# Editing a helical minibinder against a phage receiver domain

The binder covered a largely nonpolar surface near the N-terminus of its target, the cyclic-phosphate processing Receiver domain-containing protein from Stanwilliamsviridae. There, a helix bearing tryptophans and methionines lay beside a short strand and neighbouring loops. All structures were computed, and every gain or loss of binding described here was a prediction rather than a measurement.

Target sequence: MRVWLDDLREAPDGWLWLTSSHAAINWLEWARMMNVHPQVWSFDHDLGGDDTSRIVVLWMCEHNFWPVECKVHSANPVGIEWLRGMIQRYAPEGTLK

Starting binder, 83 residues: DREEIVEKMVEIAKRVSEKYEIEFDEDEFREVVEELIDELGDRVVNKFEKLIKMAESGDPKDLQMYVAAIIPLLYKVIQKLKQ

Predicted starting complex, target first:
Amino acid sequence: MRVWLDDLREAPDGWLWLTSSHAAINWLEWARMMNVHPQVWSFDHDLGGDDTSRIVVLWMCEHNFWPVECKVHSANPVGIEWLRGMIQRYAPEGTLK
Amino acid sequence: DREEIVEKMVEIAKRVSEKYEIEFDEDEFREVVEELIDELGDRVVNKFEKLIKMAESGDPKDLQMYVAAIIPLLYKVIQKLKQ
């Protein structure tokens, strides 16, 4: 399972496209209940309006529930640094690609 | 009605499985849904009722929410079949 979190850019073929932090957390709550880990999760930082993917990463930290692989595809350099820093610090070694 | 909820979930899962080209075993999916209801009771029944309502609404925002629930369930069934 490959997840593309981005409000504007369409997911690559074969990826699940989620466009908000609310949708992403809802997915993660179901996935955690089922003990189904996404293989790859690629994050944009800015998700429209005041919404960002930061709260999604914080959810992953709080529940210690991570994709096998995390990637960041944002164009926001401050957002990239924040997302990658949190994943590097708190996710299992090797998660961040 | 429990049987109605189960069959609506199966119908929704079939549509999602076709859209995302995910393997779908209807009988095994039904069994997993029934097992979840047996194990978790009203908490999961209420969640399934909300998903069914979202799937019936036609609202694009609801599409992501119910797809987000169905896809983990489909992969749970696939995991079970591979055991």

At the start, the binder's fourth helix made most of the contacts, running from target Thr19 and Ala23 past Trp27 and Trp30 to Met34 and Val36. Its third helix also leaned on Trp30, its second on Met34 and its first on Leu16. Each variant was made from the best design so far, the baseline, and compared with it. All edits were to the binder.

## L36V and F48K

With L36V in helix 2 and F48K in helix 3, the design ranked far worse. Binder Leu36 had rested on target Met34, and Phe48 on target Trp30. The variant had no reliable pose. Shortening one nonpolar side chain and replacing the other with a charge plausibly removed support for the target helix, though the effects could not be separated.

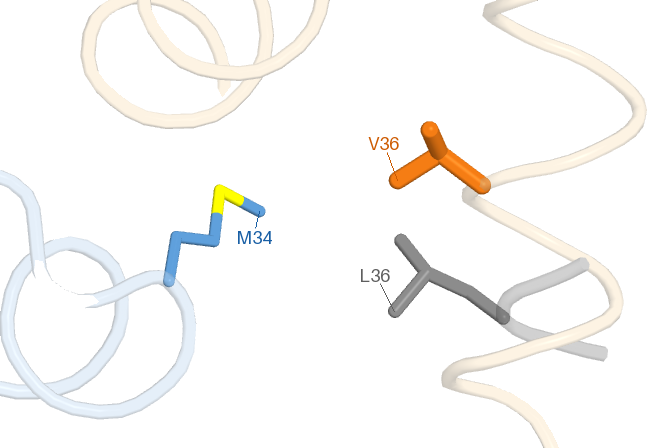
L36V beside target Met34, with the old side chain gray, the new one orange and target residues blue, as in all close-ups. These views use one predicted model apiece and draw its polar contacts as dashes; the description keeps to bonds found in a majority of the models.

## Q64N and P72V

The modelled interaction got weaker with Q64N and P72V, both in helix 4. Binder Gln64 had hydrogen-bonded to target Thr19 and touched Leu18 and Ala23, while binder Pro72 lay against target Trp27, Trp30 and Ala31. The shorter asparagine may have fallen short of Thr19, but the variant's placement was too uncertain to tell. The starting design remained the baseline.

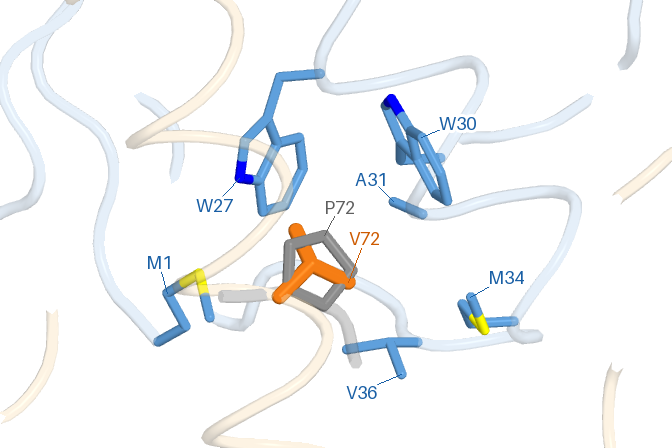
P72V with target Met1, Trp27, Trp30, Ala31, Met34 and Val36.

## K47V

K47V, in helix 3, was predicted to be advantageous and became the baseline. The lysine had touched target Trp30 and Met33; valine kept only Trp30. Binder Val44, Ala69 and Leu73 also engaged that tryptophan, while Leu51 left it and Gln64 lost its contact with target Leu18 and its side-chain hydrogen bond to Thr19. A compact, uncharged residue seemed to let the binder resettle around the indole ring.

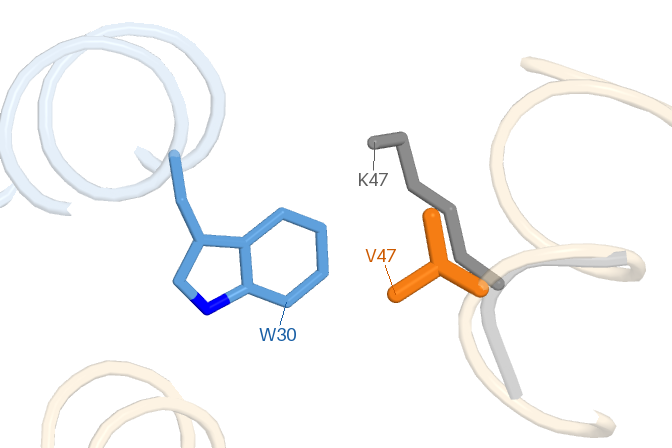
K47V at target Trp30, with the old binder laid onto the new pose.

## K50L and A69L

Together, K50L and A69L ranked better, and both were carried forward. Binder position 50, in helix 3, had no lasting target contact as either residue. In helix 4, Leu69 kept the hydrogen bond from its backbone to target Trp30 and added packing against that residue. The extra nonpolar surface was the more visible explanation, although neither edit was tested alone.

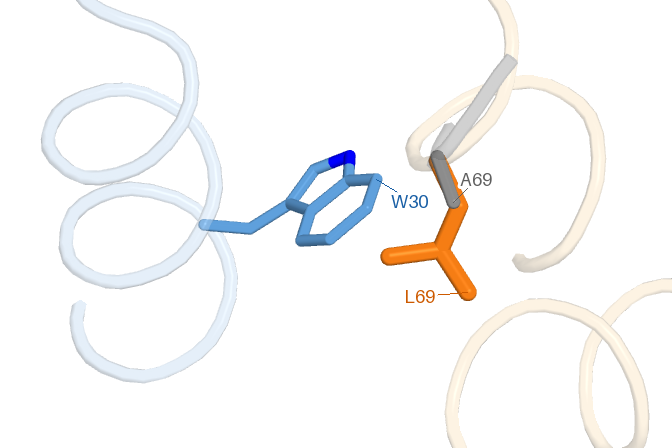
A69L against target Trp30.

## L73E

The helix 4 edit L73E was predicted to be severely damaging. Binder Leu73 had bridged target Trp30 and Met34, and with glutamate no dependable complex emerged. A carboxylate between an indole and a thioether would give up water without gaining a countercharge, a likely reason for the loss.

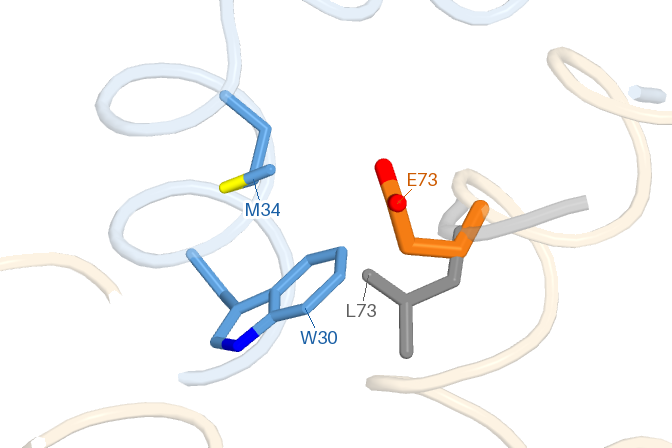
L73E with target Trp30 and Met34.

## Y20L

Y20L, in helix 1, made the modelled interaction much weaker. In this baseline, binder Tyr20 lay on target Gly14, whereas leucine held no consistent contact. A flat ring may suit the exposed backbone of a glycine better than a shorter, branched chain, but that small contact hardly explained so large a drop.

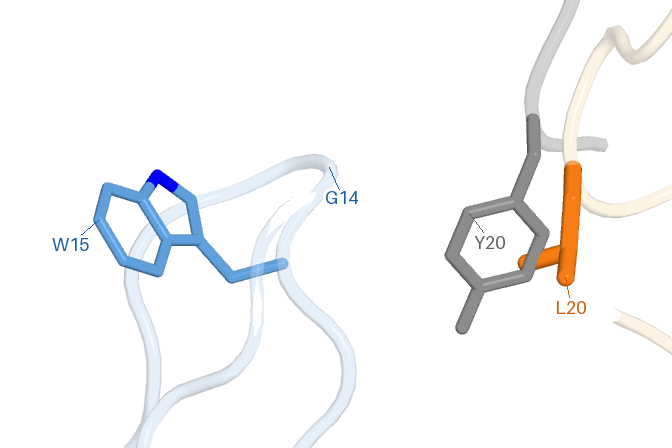
Y20L near target Gly14 and Trp15.

## L36P and R43L

The variant carrying L36P and R43L ranked far worse and could not be placed with confidence. Binder Leu36 had packed on target Met34, while Arg43, in helix 3, only grazed target Met33. Proline lacks the amide hydrogen that helices rely on and may have distorted helix 2, though a contribution from R43L could not be excluded.

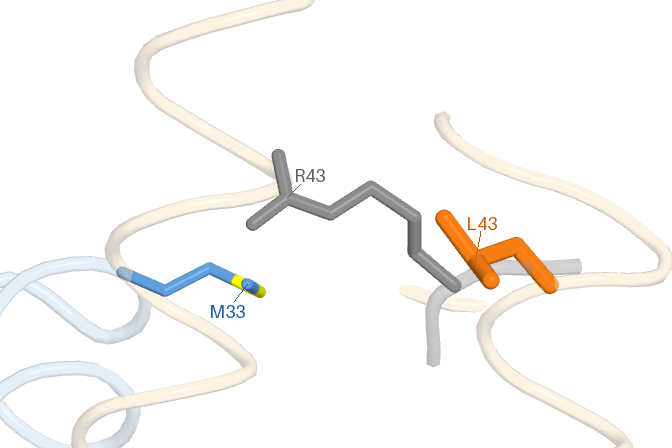
R43L near target Met33, with the variant laid onto the earlier design's pose.

## V44L, A68L and Q79R

Combining V44L, A68L and Q79R greatly weakened the modelled interaction. Binder Val44 had touched target Trp30, the backbone of Ala68 had hydrogen-bonded to target Trp27, and Gln79 had brushed target Asn35 and Val36. All three replacements were larger, and no credible pose remained. Crowding near the tryptophans was plausible but could not be pinned on one edit.

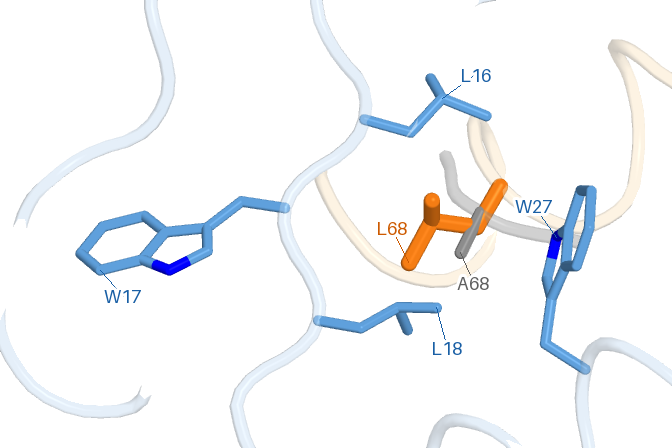
A68L among target Leu16, Trp17, Leu18 and Trp27.

## P72V

On its own, P72V ranked better and was adopted. Binder Pro72 had been touching target Trp27 and Trp30; valine kept these and also reached Ala31, Met34 and Val36. Binder Met65 gained target Ala23 and Leu69 gained Trp27, while Ile71 lost Met1. Valine apparently filled this nonpolar hollow more fully and may have made helix 4 more regular. Its earlier setback had come with Q64N and on a different baseline.

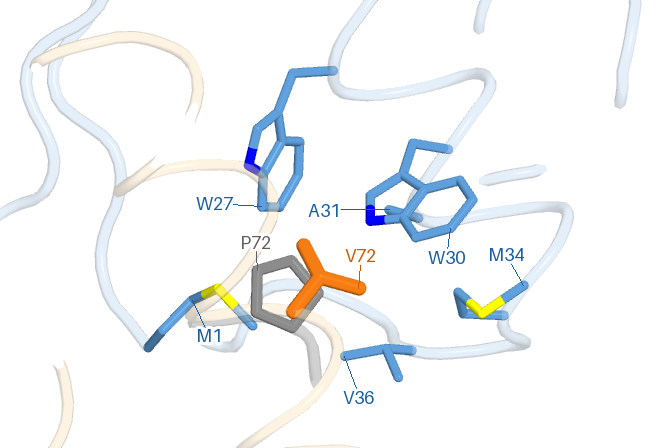
P72V amid target Met1, Trp27, Trp30, Ala31, Met34 and Val36.

## Q64V, A68L and V72I

Three helix 4 edits, Q64V, A68L and V72I, were together predicted to be very damaging. Binder Gln64 had by now been hydrogen-bonding to the backbone of target Trp17, which a valine side chain cannot do. Ala68 had sat against target Leu16 and Trp27, and Val72 in its hollow, so enlarging either risked crowding. With the pose unresolved, the cause stayed open, though both variants containing A68L had fared badly.

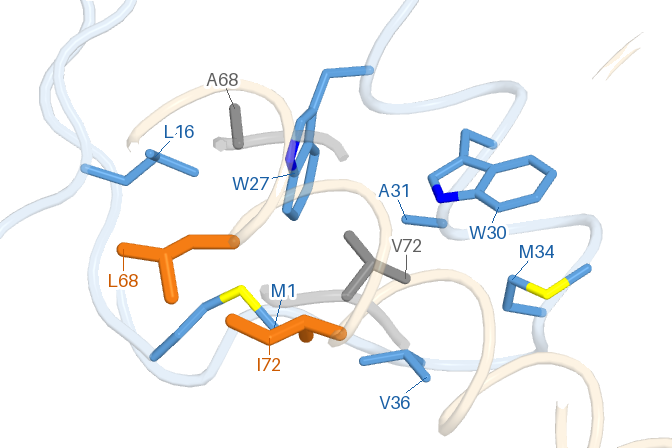
V72I and A68L with target Met1, Leu16, Trp27, Trp30, Ala31, Met34 and Val36, the variant laid onto the earlier design's pose.

## V47Y

The design ranked worse with V47Y. Tyrosine kept the contact with target Trp30 and added Met33, while binder Met65 shifted from target Ala23 to Asn26 and Trp27. Like the original lysine, this long side chain reached Met33 yet did less well than valine, suggesting that a close fit at Trp30 mattered more than reach.

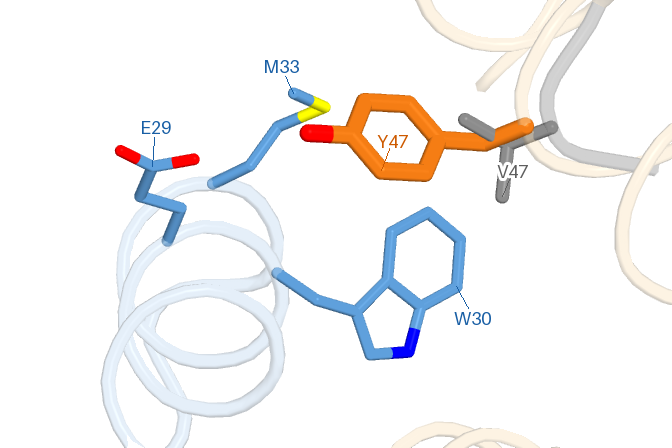
V47Y with target Glu29, Trp30 and Met33.

## M65E and Y75E

A much weaker modelled interaction followed M65E and Y75E, both in helix 4. Binder Met65 had packed on target Ala23, and glutamate there made no persistent contact. Glu75 retained the tyrosine's contact with target Met1 and added Val36. The contacts pointed toward the loss of nonpolar packing at position 65, without proving it.

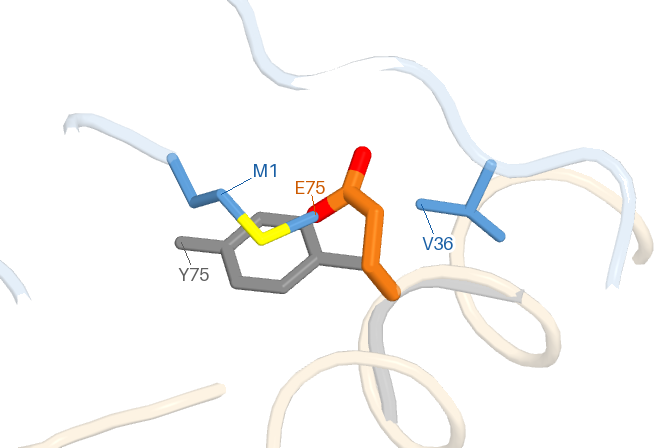
Y75E beside target Met1 and Val36.

## L51I and Q64N

L51I with Q64N was predicted to be advantageous, and the pair entered the baseline. Binder position 51, in helix 3, had no stable target contact before or after. Asn64 gave up the glutamine's hydrogen bond to the backbone of target Trp17 and only skimmed that residue. Meanwhile binder Met65 gained target Trp27, and Ile71 gained Leu16. Helix 4 may have seated better, but the edited residues' own contacts did not explain the gain.

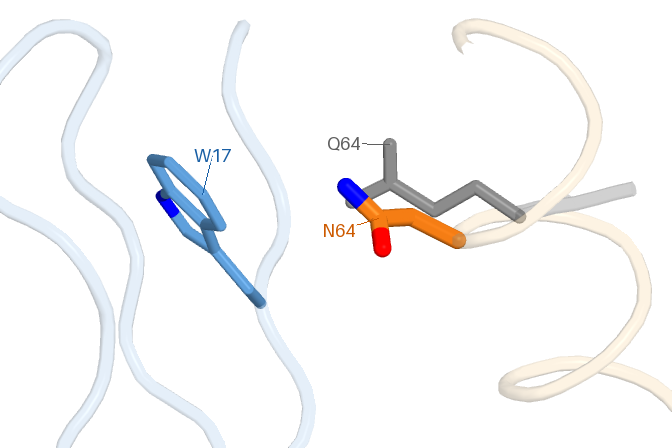
Q64N next to target Trp17.

## L69E and Y75E

The pairing of L69E and Y75E ranked far worse. Binder Glu69 stayed on target Trp30, even adding a hydrogen bond, but lost the leucine's packing on Trp27. Glu75 again touched target Met1 and Val36. Although binder Ala68 gained packing on Trp27, Val44, Met65 and Ile71 lost target Trp30, Trp27 and Leu16, respectively. The new hydrogen bond probably could not repay the cost of a charge among the tryptophans.

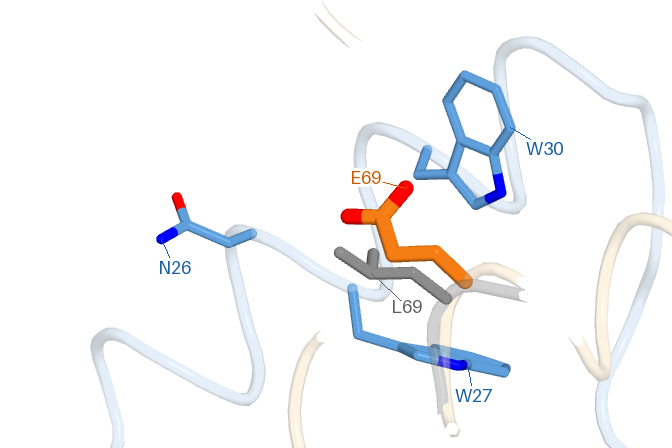
L69E with target Asn26, Trp27 and Trp30.

## A68I and L69Y

The modelled interaction weakened with A68I and L69Y. Both binder residues kept their backbone hydrogen bonds. Ile68 added packing on target Trp27, but Tyr69 lost it and held only Trp30. Binder Met65 also left Trp27, and Val72 left target Ala31. The combined bulk may have propped helix 4 away from the surface.

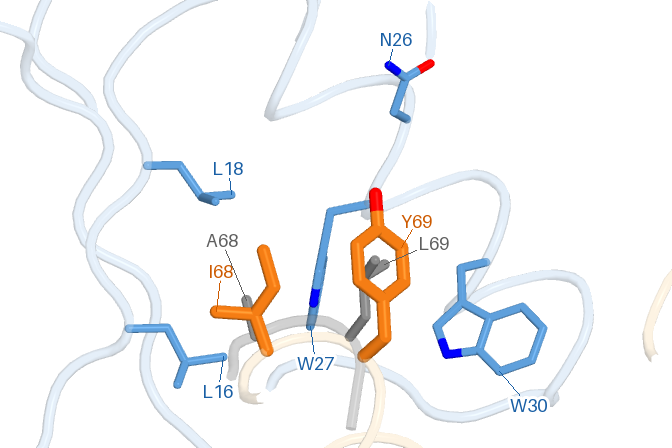
L69Y and A68I with target Leu16, Leu18, Asn26, Trp27 and Trp30.

## Y20F, I71M and Y75E

Y20F, I71M and Y75E together ranked better, and all were kept. Binder Tyr20 had lacked a steady contact in this baseline, whereas Phe20 lay on target Gly14 and Leu16. In helix 4, Met71 kept target Leu16 but released Met1, and Glu75 touched Met1 and Val36. A ring without the hydroxyl may have suited this nonpolar patch, though no edit could be credited alone. The result also suggested that Glu65 and Glu69, more than Glu75, lay behind the earlier losses.

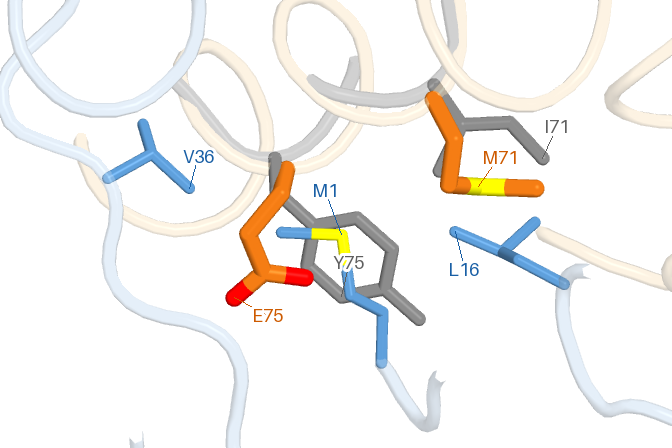
I71M and Y75E with target Met1, Leu16 and Val36.

## V10T and L40K

V10T and L40K were predicted to be tolerated, leaving the ranking about the same and the baseline unchanged. Binder position 10, in helix 1, stayed off the target. In helix 2, Leu40 had touched target Met33, and lysine touched both Met33 and Met34. At this edge, its hydrocarbon stem could presumably pack while its charge remained in water.

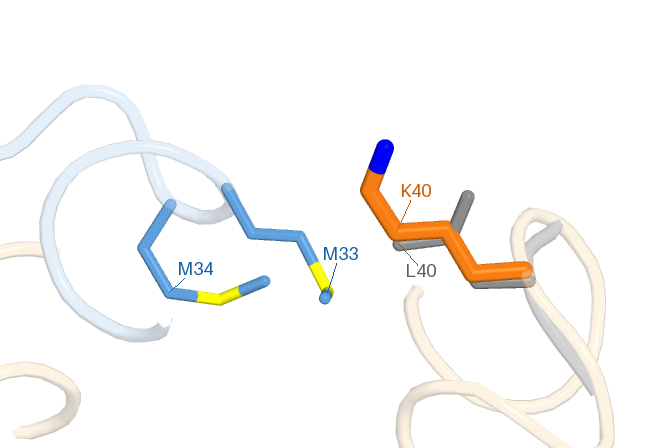
L40K beside target Met33 and Met34.

## M71P

M71P was predicted to do heavy damage. Binder Met71 had packed on target Leu16, and the proline variant yielded no trustworthy pose. Proline probably both removed that packing and bent the main binding helix. The starting design had accommodated a proline at position 72, so the harm may have depended on its exact location.

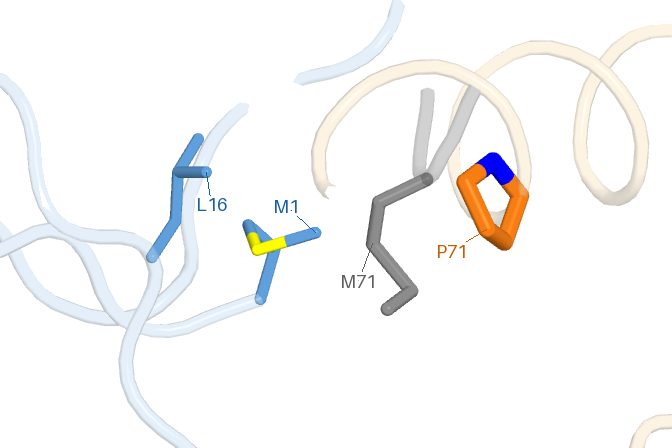
M71P near target Met1 and Leu16.

## The final design

The best design overall was the baseline reached with Y20F, I71M and Y75E, which also carried K47V, K50L, L51I, Q64N, A69L and P72V. It ranked far better than the start, and its interface was predicted with confidence.

Final sequence: DREEIVEKMVEIAKRVSEKFEIEFDEDEFREVVEELIDELGDRVVNVFELIIKMAESGDPKDLNMYVALIMVLLEKVIQKLKQ

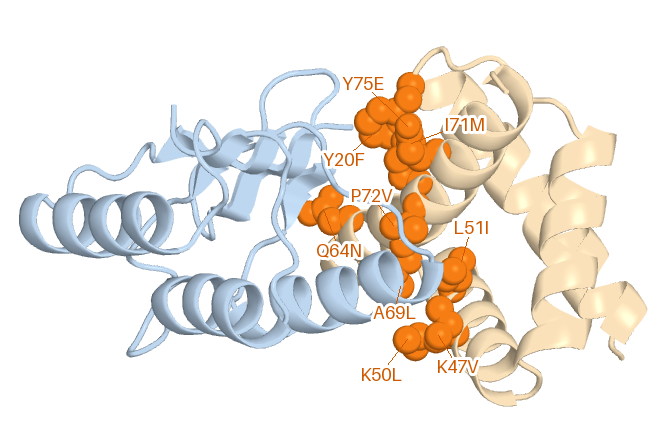
The whole final complex, with the target pale blue, the binder pale orange and side chains that differ from the start as orange spheres.

## What this target wants from a binder

The predictions favored close nonpolar packing around target Trp27 and Trp30. Binder Val44, Val47, Phe48, Leu69, Val72 and Leu73 surrounded Trp30, while Met65, Ala68, Leu69 and Val72 met Trp27. Single edits gave the clearest support to a compact valine at 47, valine over proline at 72, and leucine over glutamate at 73. Combined edits suggested keeping alanine at 68 and flexible nonpolar chains at 65 and 69.

Toward the edges, the models favored an aromatic ring at binder position 20 near target Gly14 and Leu16, and a nonpolar chain at 71 on Leu16. Binder Leu36 and Lys76 stayed on target Met34, the lysine hydrogen-bonding to its backbone. Peripheral positions accepted polar residues, including Lys40, Asn64 and Glu75.

The predictions argued against new charges at binder positions 48, 65, 69 and 73, extra bulk at 47 and 68, and proline at 36 or 71. Of these warnings, only those for 47, 71 and 73 rested on single edits. Added contacts or hydrogen bonds did not reliably improve the ranking, and a snug fit against the tryptophans appeared to matter more.